# Antibody Fv design review: bacterial quinol monooxygenase

The target is a bacterial quinol monooxygenase: MAEGHLHTLVTLRAQPDRVEELRETLLGLFEATRAEPGSVSYHLWQNREDPTEFTFVEAWRDEDALAAHFETDHIQEALTRMPDLLAADMELRQYDFLA

Starting heavy and light chains, each numbered sequentially: VH: EVKLHQSGAELVNPGASVKISCKAPGYNLAFFIIEWVKQRPGHGLEWIGEILAVIDRLNYNEKFKDKATFTADTSSNTAYMQLSSLTSDDSAVYYCAKDFPKYWGQGTTVTVSS VL: DIELTQSPSSMYASLGERVTITCKASQDISGKLNWFQQKPGKSPKTLIYHADNLMDGVPSRFSGSGSGQDYSLIISSLEFEDMGIYYCLQMKSSPFTFGGGTKLELK

The predicted pose of the binder on its target:
Amino acid sequence: MAEGHLHTLVTLRAQPDRVEELRETLLGLFEATRAEPGSVSYHLWQNREDPTEFTFVEAWRDEDALAAHFETDHIQEALTRMPDLLAADMELRQYDFLA
Amino acid sequence: EVKLHQSGAELVNPGASVKISCKAPGYNLAFFIIEWVKQRPGHGLEWIGEILAVIDRLNYNEKFKDKATFTADTSSNTAYMQLSSLTSDDSAVYYCAKDFPKYWGQGTTVTVSS
Amino acid sequence: DIELTQSPSSMYASLGERVTITCKASQDISGKLNWFQQKPGKSPKTLIYHADNLMDGVPSRFSGSGSGQDYSLIISSLEFEDMGIYYCLQMKSSPFTFGGGTKLELK
Repeated sequence: MAEGHLHTLVTLRAQPDRVEELRETLLGLFEATRAEPGSVSYHLWQNREDPTEFTFVEAWRDEDALAAHFETDHIQEALTRMPDLLAADMELRQYDFLA
Repeated sequence: EVKLHQSGAELVNPGASVKISCKAPGYNLAFFIIEWVKQRPGHGLEWIGEILAVIDRLNYNEKFKDKATFTADTSSNTAYMQLSSLTSDDSAVYYCAKDFPKYWGQGTTVTVSS
Repeated sequence: DIELTQSPSSMYASLGERVTITCKASQDISGKLNWFQQKPGKSPKTLIYHADNLMDGVPSRFSGSGSGQDYSLIISSLEFEDMGIYYCLQMKSSPFTFGGGTKLELK
């Protein structure tokens, strides 16, 4: 199953005075995201040395699953709020699973 | 609220190409699904297709596959639609729209001269 | 392609009247239907998304309902500013398709 899955890292950097609000917003996505048929795994990490930085570690069944994730109301609404919370644009990178 | 701004009206010759821009202040449109829609007088609305640039996802209505090309520029936060090989049937108002779509641009009128 | 049939294609209504516009899909679209209003010379304005969710800033006299193949837009008490053309759009299956529109005019 890991073979053929699409893996993504999404890094978000909070404005210094919005760290808690960003964290709550991102954690609020978990129930709906994990209920998506195409979500294989969905985890959020916070950088220990820079608490403004958060990284989603995600696995999707395929490219269509990732596209469907972006099409959901819960993601589109969250993305609309991001300019008020983030210090920089999000970074999204897609990976092939090797081991 | 969210406001999408499109480039201005175009008067073009048959066979030419035109490129329509779409942007929203404060938003990097590469991260959002952008819909493109055509409206001719008396013909209602037609979905041309959509782009989600951050994951390189393009979905064209087959009717427009050889007519329209979508791109997005992450450095300028602008989405584009290029229309090629223009004919009189391409004379219309073209809209960009965001979020399935919840928000619409003001429209760009393309007039193909005879 | 999924066809959307809007009814009526045009109508006249009086201020304060309850107005119902319907949109019937050629197959199940599982509530993935949006409603738009367009006034002359203006871009479309989204009123309702996913069948029954009212956009922020849209008056509460507008509501949507329906499931499966059959959807309705309801204006509970018609106001002067509600004149225009109403469109439905299905986003269940590509290519996404619009209904033919319903022109609403003041009597």

None of these antibodies has been made or assayed, so every structure and binding effect is a prediction.

## Round 1

Heavy Phe32Tyr/Val54Lys/Ile55Tyr replaces three hydrophobic residues. Phe32 rests on target Leu79 and Thr80, Val54 on target Phe70 and Leu92, and Ile55 on target Leu66, Ala67 and Leu92.

Summary for this trio: a large predicted setback, leaving the starting design as the current lead. No reliable binding pose emerges. Added charge and bulk probably suit this nonpolar surface poorly, though no single replacement can be blamed.

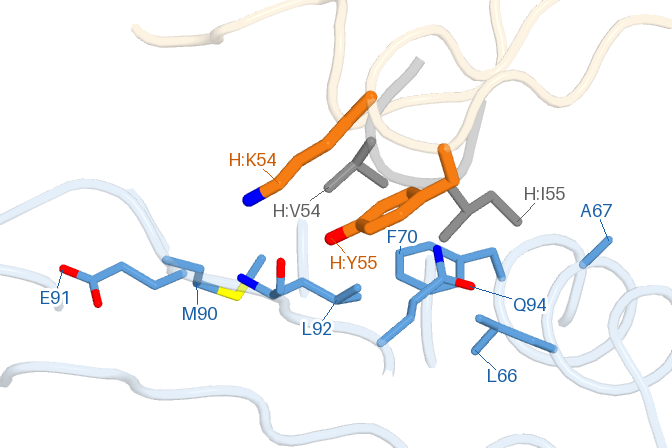
Heavy Ile55Tyr and Val54Lys are overlaid on the earlier pose near target Leu66, Phe70 and Leu92, with old side chains gray, new ones orange and target residues blue. These views use one predicted model apiece and draw its polar contacts as dashes; the text follows the consensus of the predictions, so the two can differ.

## Round 2

In heavy Tyr27Arg/Asn28His/Arg57Leu, the outgoing Tyr27 touches target Thr80 and Pro83, Asn28 hydrogen-bonds to target Asp89, and Arg57 pairs with target Asp64 while touching Ala67.

Within the binder, this change decreases predicted affinity, and it is dropped. Arg27 hydrogen-bonds to the backbone of target Leu86, and His28 lies against target Pro83, Leu86, Asp89 and Met90. Leu57 keeps only the Ala67 contact, and the lost salt bridge may help outweigh the gains.

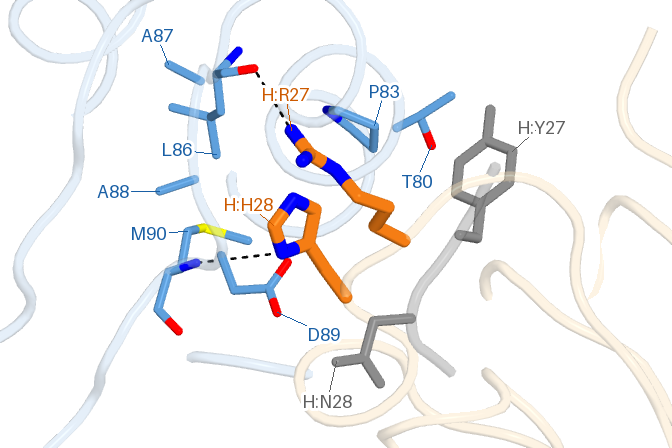
Heavy Asn28His and Tyr27Arg are shown with target Pro83, Leu86, Asp89 and Met90.

## Round 3

Heavy Leu29Phe enlarges a CDR-H1 residue that has no consistent contact with the target.

Were the current lead to take it on, the predicted result would be a loss of binding, so Leu29 stays. The complex cannot be modelled with confidence, and direct contacts do not explain why.

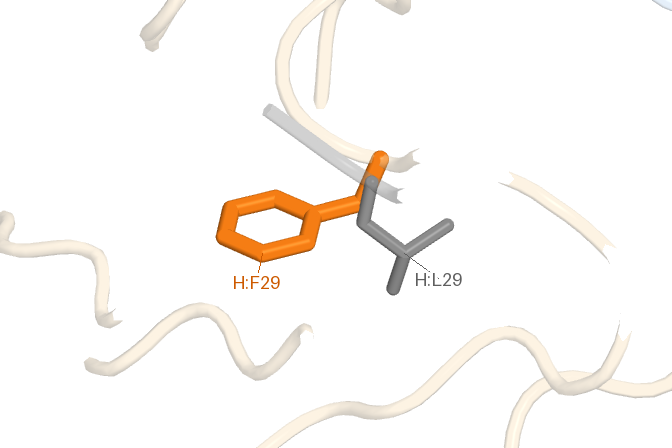
Heavy Leu29Phe is shown, with no target residue near enough to draw.

## Round 4

Heavy Val54Gly/Ile55Val/Phe100Tyr trims the CDR-H2 pair covering target Leu66, Ala67, Phe70 and Leu92. It also adds a hydroxyl to Phe100 of CDR-H3, which touches target Glu71 and Gln76.

There is reason to expect much weaker binding, and the set is discarded. No dependable pose results. Glycine removes the side chain at 54 and loosens the loop, a plausible but unisolated cause.

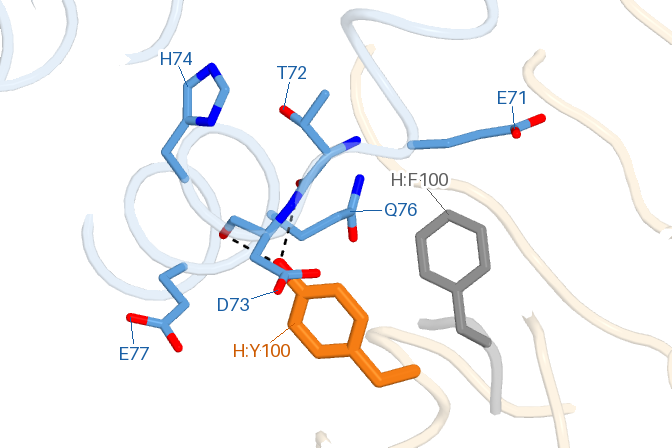
Heavy Phe100Tyr is shown near target Glu71, Asp73 and Gln76.

## Round 5

Heavy Ile33Leu/Phe100Thr comes with light Ser94Lys. Ile33 touches target Glu71, Phe100 touches target Glu71 and Gln76, and Ser94 in CDR-L3 has no lasting contact.

Summary for these replacements: a predicted improvement, and they enter the current lead. Lys94 forms a salt bridge with target Glu71. Leu33 still touches Glu71, and its backbone, like that of heavy Phe31, now hydrogen-bonds to target Gln76. Thr100 makes no regular contact, while heavy Asn28 loses its hydrogen bond and heavy Phe32 leaves target Leu79. Polar partners may suit Glu71 and Gln76 better than a phenyl ring does, but the credit is shared.

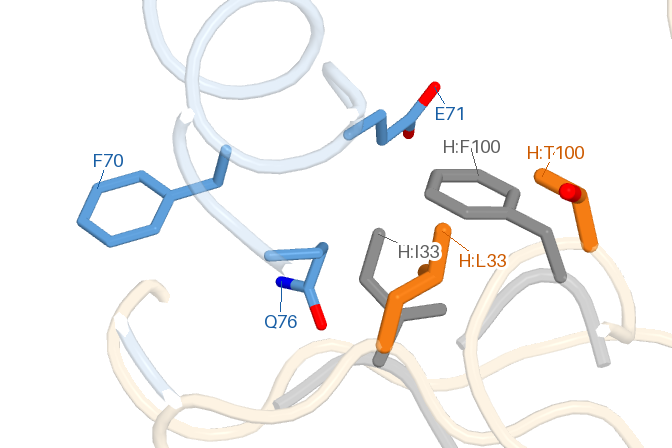
Heavy Ile33Leu and Phe100Thr are shown with target Phe70, Glu71 and Gln76.

## Round 6

Heavy Ile55Met/Lys98Tyr is combined with light Lys94Tyr. Ile55 covers target Leu66, Ala67, Phe70 and Leu92. Lys98 hydrogen-bonds to the side chain and backbone of target Gln76, and Lys94 pairs with target Glu71.

Within the binder, this change sharply decreases modelled affinity and is not kept. Met55 reaches only target Glu63 and Leu66, Tyr98 holds Gln76 but loses the bond to its backbone, and Tyr94 makes no stable contact. Removing positive charges beside an acidic helix probably compounds the poorer packing.

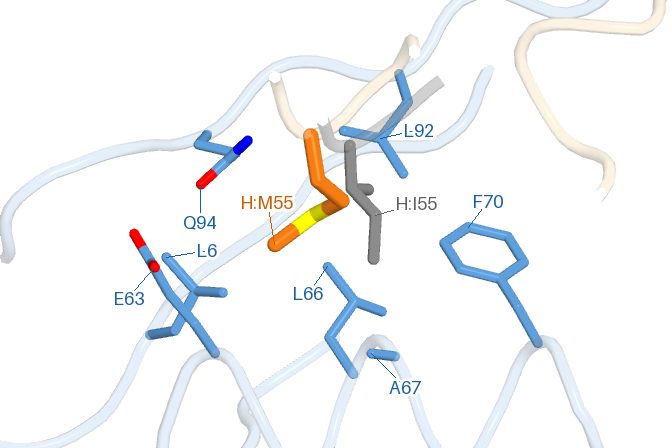
Heavy Ile55Met is shown among target Glu63, Leu66, Phe70 and Leu92.

## Round 7

Heavy Leu52Tyr/Lys98Glu accompanies light Tyr49Phe. Leu52 sits on target Phe70, Lys98 bonds to target Gln76, and the framework residue Tyr49 grazes target Asp73.

Were the binder to take these on, a severe loss of binding would be expected, so the current lead stands. The pose becomes uncertain. Glu98 may be repelled by target Asp73 and Glu77, and Tyr52 may crowd Phe70.

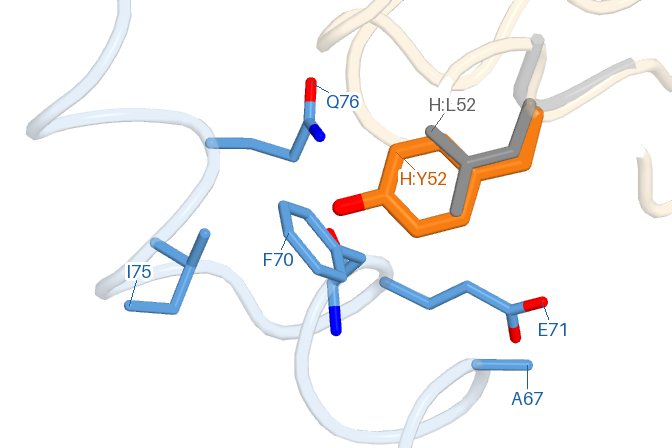
Heavy Leu52Tyr is overlaid on the earlier pose beside target Phe70 and Glu71.

## Round 8

Heavy Tyr27Ser/Leu52Phe is paired with light Tyr49Trp. Tyr27 lies on target Thr80 and Pro83, Leu52 on target Phe70, and Tyr49 just reaches target Asp73.

There is reason to expect far weaker binding, and none of these is retained. No convincing pose is found. Losing the ring at 27 or adding bulk at the other sites could each contribute.

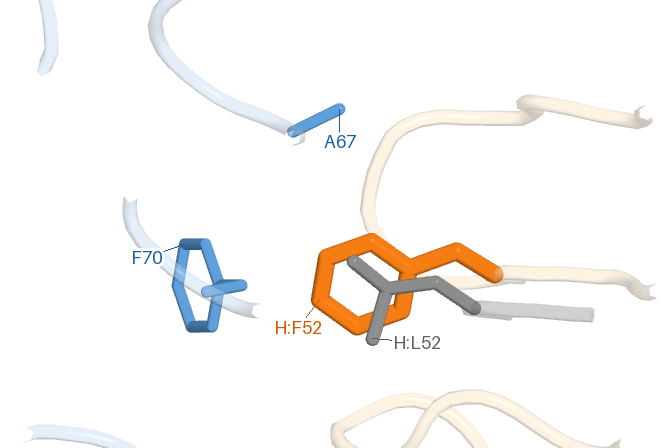
Heavy Leu52Phe is shown with target Ala67 and Phe70.

## Round 9

Heavy Asn28Val/Ile55Val joins light His50Tyr. Asn28 now only brushes target Asp89, Ile55 spans target Leu66, Ala67, Phe70 and Leu92, and His50 in CDR-L2 hydrogen-bonds to target Asp73.

Summary for this set: a computed improvement, carried into the current lead. Val28 settles against Asp89, Val55 keeps Leu66 and Ala67, and Tyr50 rests on Asp73. Heavy Phe32 regains target Leu79, heavy Tyr27 hydrogen-bonds to the backbone of target Thr80, and heavy Tyr103 bonds to target Glu77, although light Lys94 loses its salt bridge. The gain may reflect better overall seating. Ile55Val, also present in round 4, is evidently tolerable here.

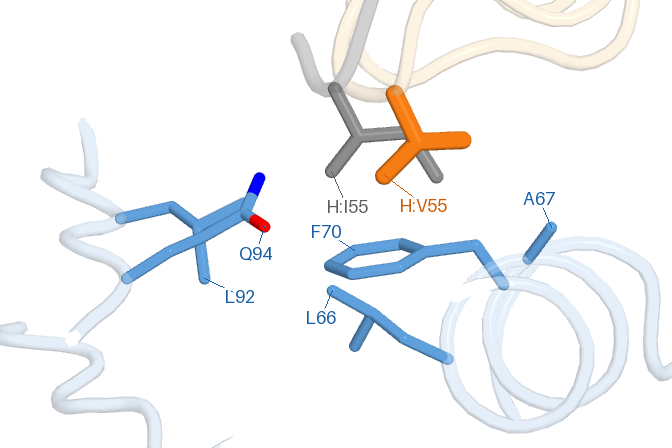
Heavy Ile55Val is shown with target Leu66, Ala67, Phe70 and Leu92.

## Round 10

Heavy Phe31Glu/Leu33Phe comes with light Tyr49Ile. Phe31 nestles among target Phe70, Leu79, Met90 and Leu92, and Leu33 touches target Glu71 and Gln76. Both bond to Gln76 through their backbones, while Tyr49 skims target Asp73.

Within the binder, this change greatly decreases predicted affinity and is set aside. The complex has no well-defined pose. A carboxylate in the hydrophobic site of Phe31 is the likeliest culprit, though it is not tested alone.

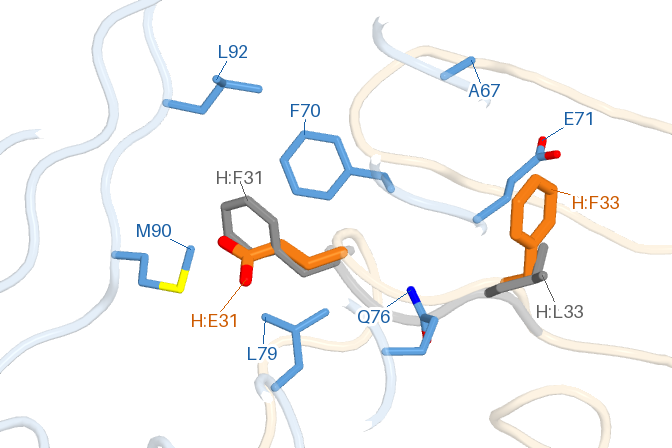
Heavy Phe31Glu and Leu33Phe are overlaid on the earlier pose near target Phe70, Gln76, Leu79 and Met90.

## Round 11

Heavy Phe32Tyr/Leu33Tyr/Tyr103Thr alters the contact of Phe32 with target Leu79 and of Leu33 with target Glu71 and Gln76. Tyr103 hydrogen-bonds to target Glu77 and leans on Thr80.

Were the binder to adopt these, the modelled result would be a major loss of binding, so they are left out. Again no pose is trustworthy. Threonine is probably too short to reach Glu77, and the new tyrosines may crowd CDR-H1.

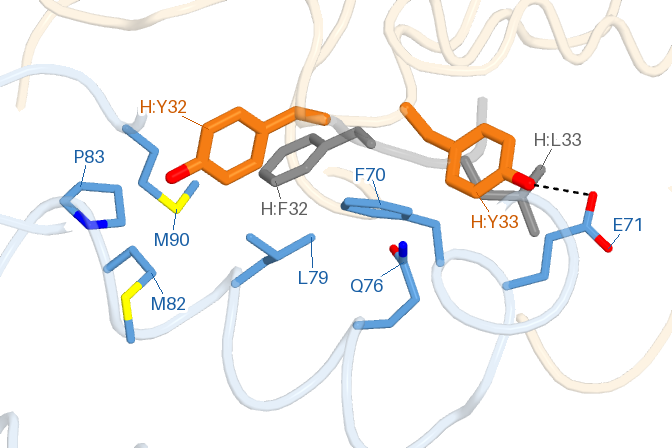
Heavy Leu33Tyr and Phe32Tyr are shown near target Glu71, Gln76 and Leu79.

## Round 12

Heavy Tyr27Phe/Leu33Ile/Leu52Phe makes conservative swaps. Tyr27 touches target Thr80 and Pro83 and bonds to the Thr80 backbone, Leu33 meets target Glu71 and Gln76, and Leu52 meets target Phe70.

There is reason to expect much weaker binding, and the current lead is unchanged. The model yields no secure pose. Since the starting design accommodates Ile33, suspicion falls more on the missing hydroxyl at 27 or the ring at 52.

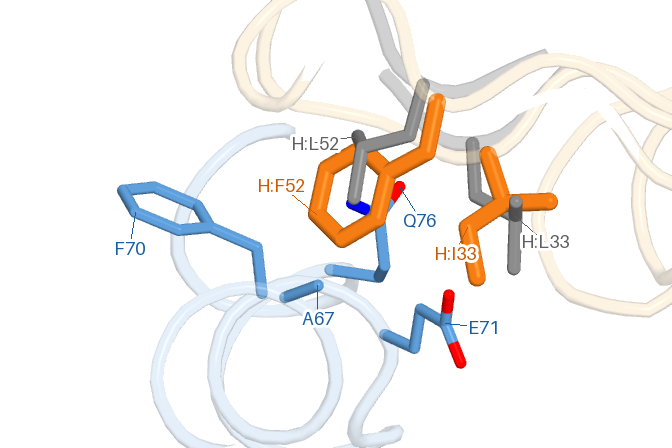
Heavy Leu52Phe and Leu33Ile are overlaid on the earlier pose with target Phe70, Glu71 and Gln76.

## Round 13

Heavy Phe32Leu shrinks the residue resting on target Leu79.

Summary for Phe32Leu: a predicted setback, so Phe32 remains. Leu32 scarcely reaches target Gln76 and Leu79. Heavy Leu33 loses target Glu71, heavy Asp99 loses target Gln76, and heavy Lys102 loses its salt bridge with target Asp73. The ring seems to brace neighbouring loops as well as touching the target.

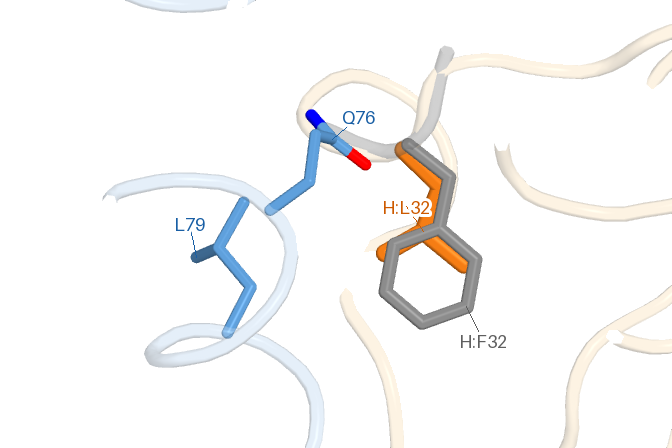
Heavy Phe32Leu is shown with target Gln76 and Leu79.

## Round 14

Heavy Leu29Phe returns, now on a design carrying the replacements of rounds 5 and 9. Leu29 still has no consistent target contact.

Within this binder, the change increases predicted affinity and joins the current lead. Phe29 makes no steady contact either, but heavy Tyr27 moves from target Thr80 and Pro83 to Leu86 and Ala87, while heavy Pro25 takes over Pro83. The larger side chain probably reshapes CDR-H1 from within. Given round 3, that benefit appears to depend on the surrounding sequence.

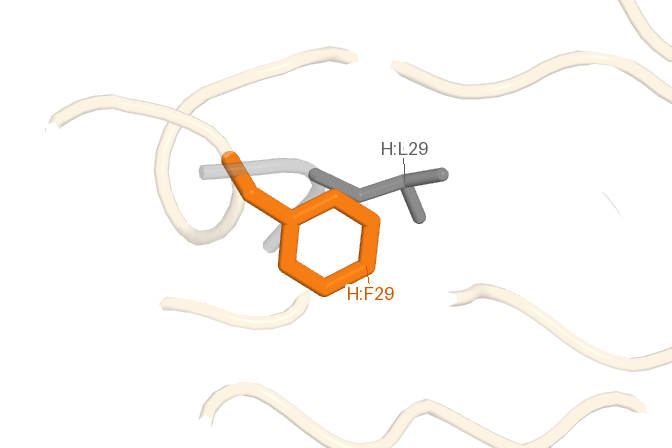
Heavy Leu29Phe is shown, with no target residue within drawing range.

## Round 15

Heavy Val28Ser puts a small polar residue where valine now fits among target Leu79, Met82, Pro83 and Met90.

Were the binder to take it on, the predicted result would be a large loss of binding, so Val28 is kept. Ser28 gains a backbone hydrogen bond to target Asp89 but retains only Met90 from that cluster, and heavy Pro25 leaves target Pro83. The new bond apparently cannot repay the lost hydrophobic packing.

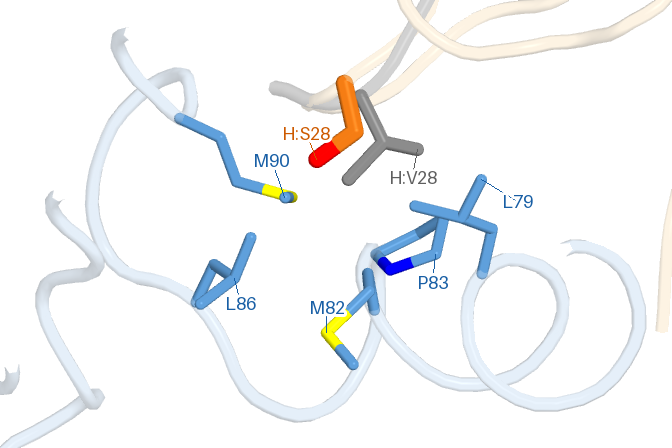
Heavy Val28Ser is shown with target Leu79, Met82, Pro83 and Met90.

## Round 16

Heavy Leu52Phe, this time alone, changes the CDR-H2 residue lying against target Phe70.

There is reason to expect far weaker binding, and Leu52 stays. No credible pose is obtained. The site probably lacks room for an aromatic ring, which also fits rounds 7, 8 and 12.

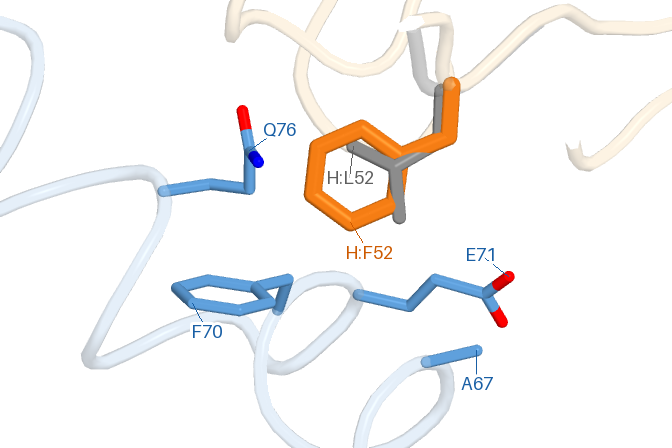
Heavy Leu52Phe is overlaid on the earlier pose near target Ala67, Phe70, Glu71 and Gln76.

## What the target wants

The best design comes from round 14 and carries heavy Asn28Val/Leu29Phe/Ile33Leu/Ile55Val/Phe100Thr with light His50Tyr/Ser94Lys. It is predicted to bind far better than the start, with a confidently modelled interface.

Final sequences: VH: EVKLHQSGAELVNPGASVKISCKAPGYVFAFFLIEWVKQRPGHGLEWIGEILAVVDRLNYNEKFKDKATFTADTSSNTAYMQLSSLTSDDSAVYYCAKDTPKYWGQGTTVTVSS VL: DIELTQSPSSMYASLGERVTITCKASQDISGKLNWFQQKPGKSPKTLIYYADNLMDGVPSRFSGSGSGQDYSLIISSLEFEDMGIYYCLQMKSKPFTFGGGTKLELK

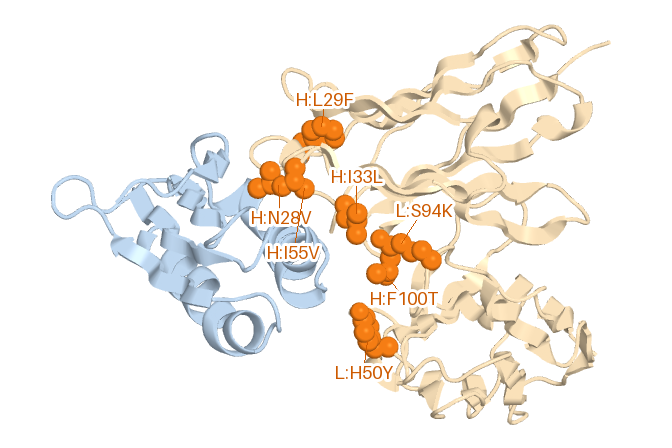
The final complex shows the target in pale blue, the binder in pale orange and side chains that differ from the start as orange spheres.

The predictions favor nonpolar cover for the target's hydrophobic face. Heavy Val28 fills the site at target Leu79, Met82, Pro83 and Met90, heavy Phe31 sits among Phe70, Leu79, Met90 and Leu92, and heavy Phe32 rests on Leu79. Aliphatic heavy Leu52, Val54 and Val55 together cover target Leu66, Ala67, Phe70 and Leu92. Heavy Tyr27 follows the target's loop from Leu86 to Met90, probably positioned by heavy Phe29.

Around that core, they favor positive charges and hydrogen-bond partners. Heavy Arg57 pairs with target Asp64, heavy Lys102 with target Asp73 and Glu77, and light Lys94, in the final model, again with target Glu71. Heavy Tyr103 bonds to target Glu77, while heavy Lys98 and the backbones of heavy Phe31 and Leu33 hold target Gln76.

The clearest things to avoid, each isolated by a single replacement, are phenylalanine at heavy 52, serine at heavy 28 and leucine at heavy 32. Combined replacements also argue, less firmly, against putting charges in the hydrophobic core or removing the basic residues around it.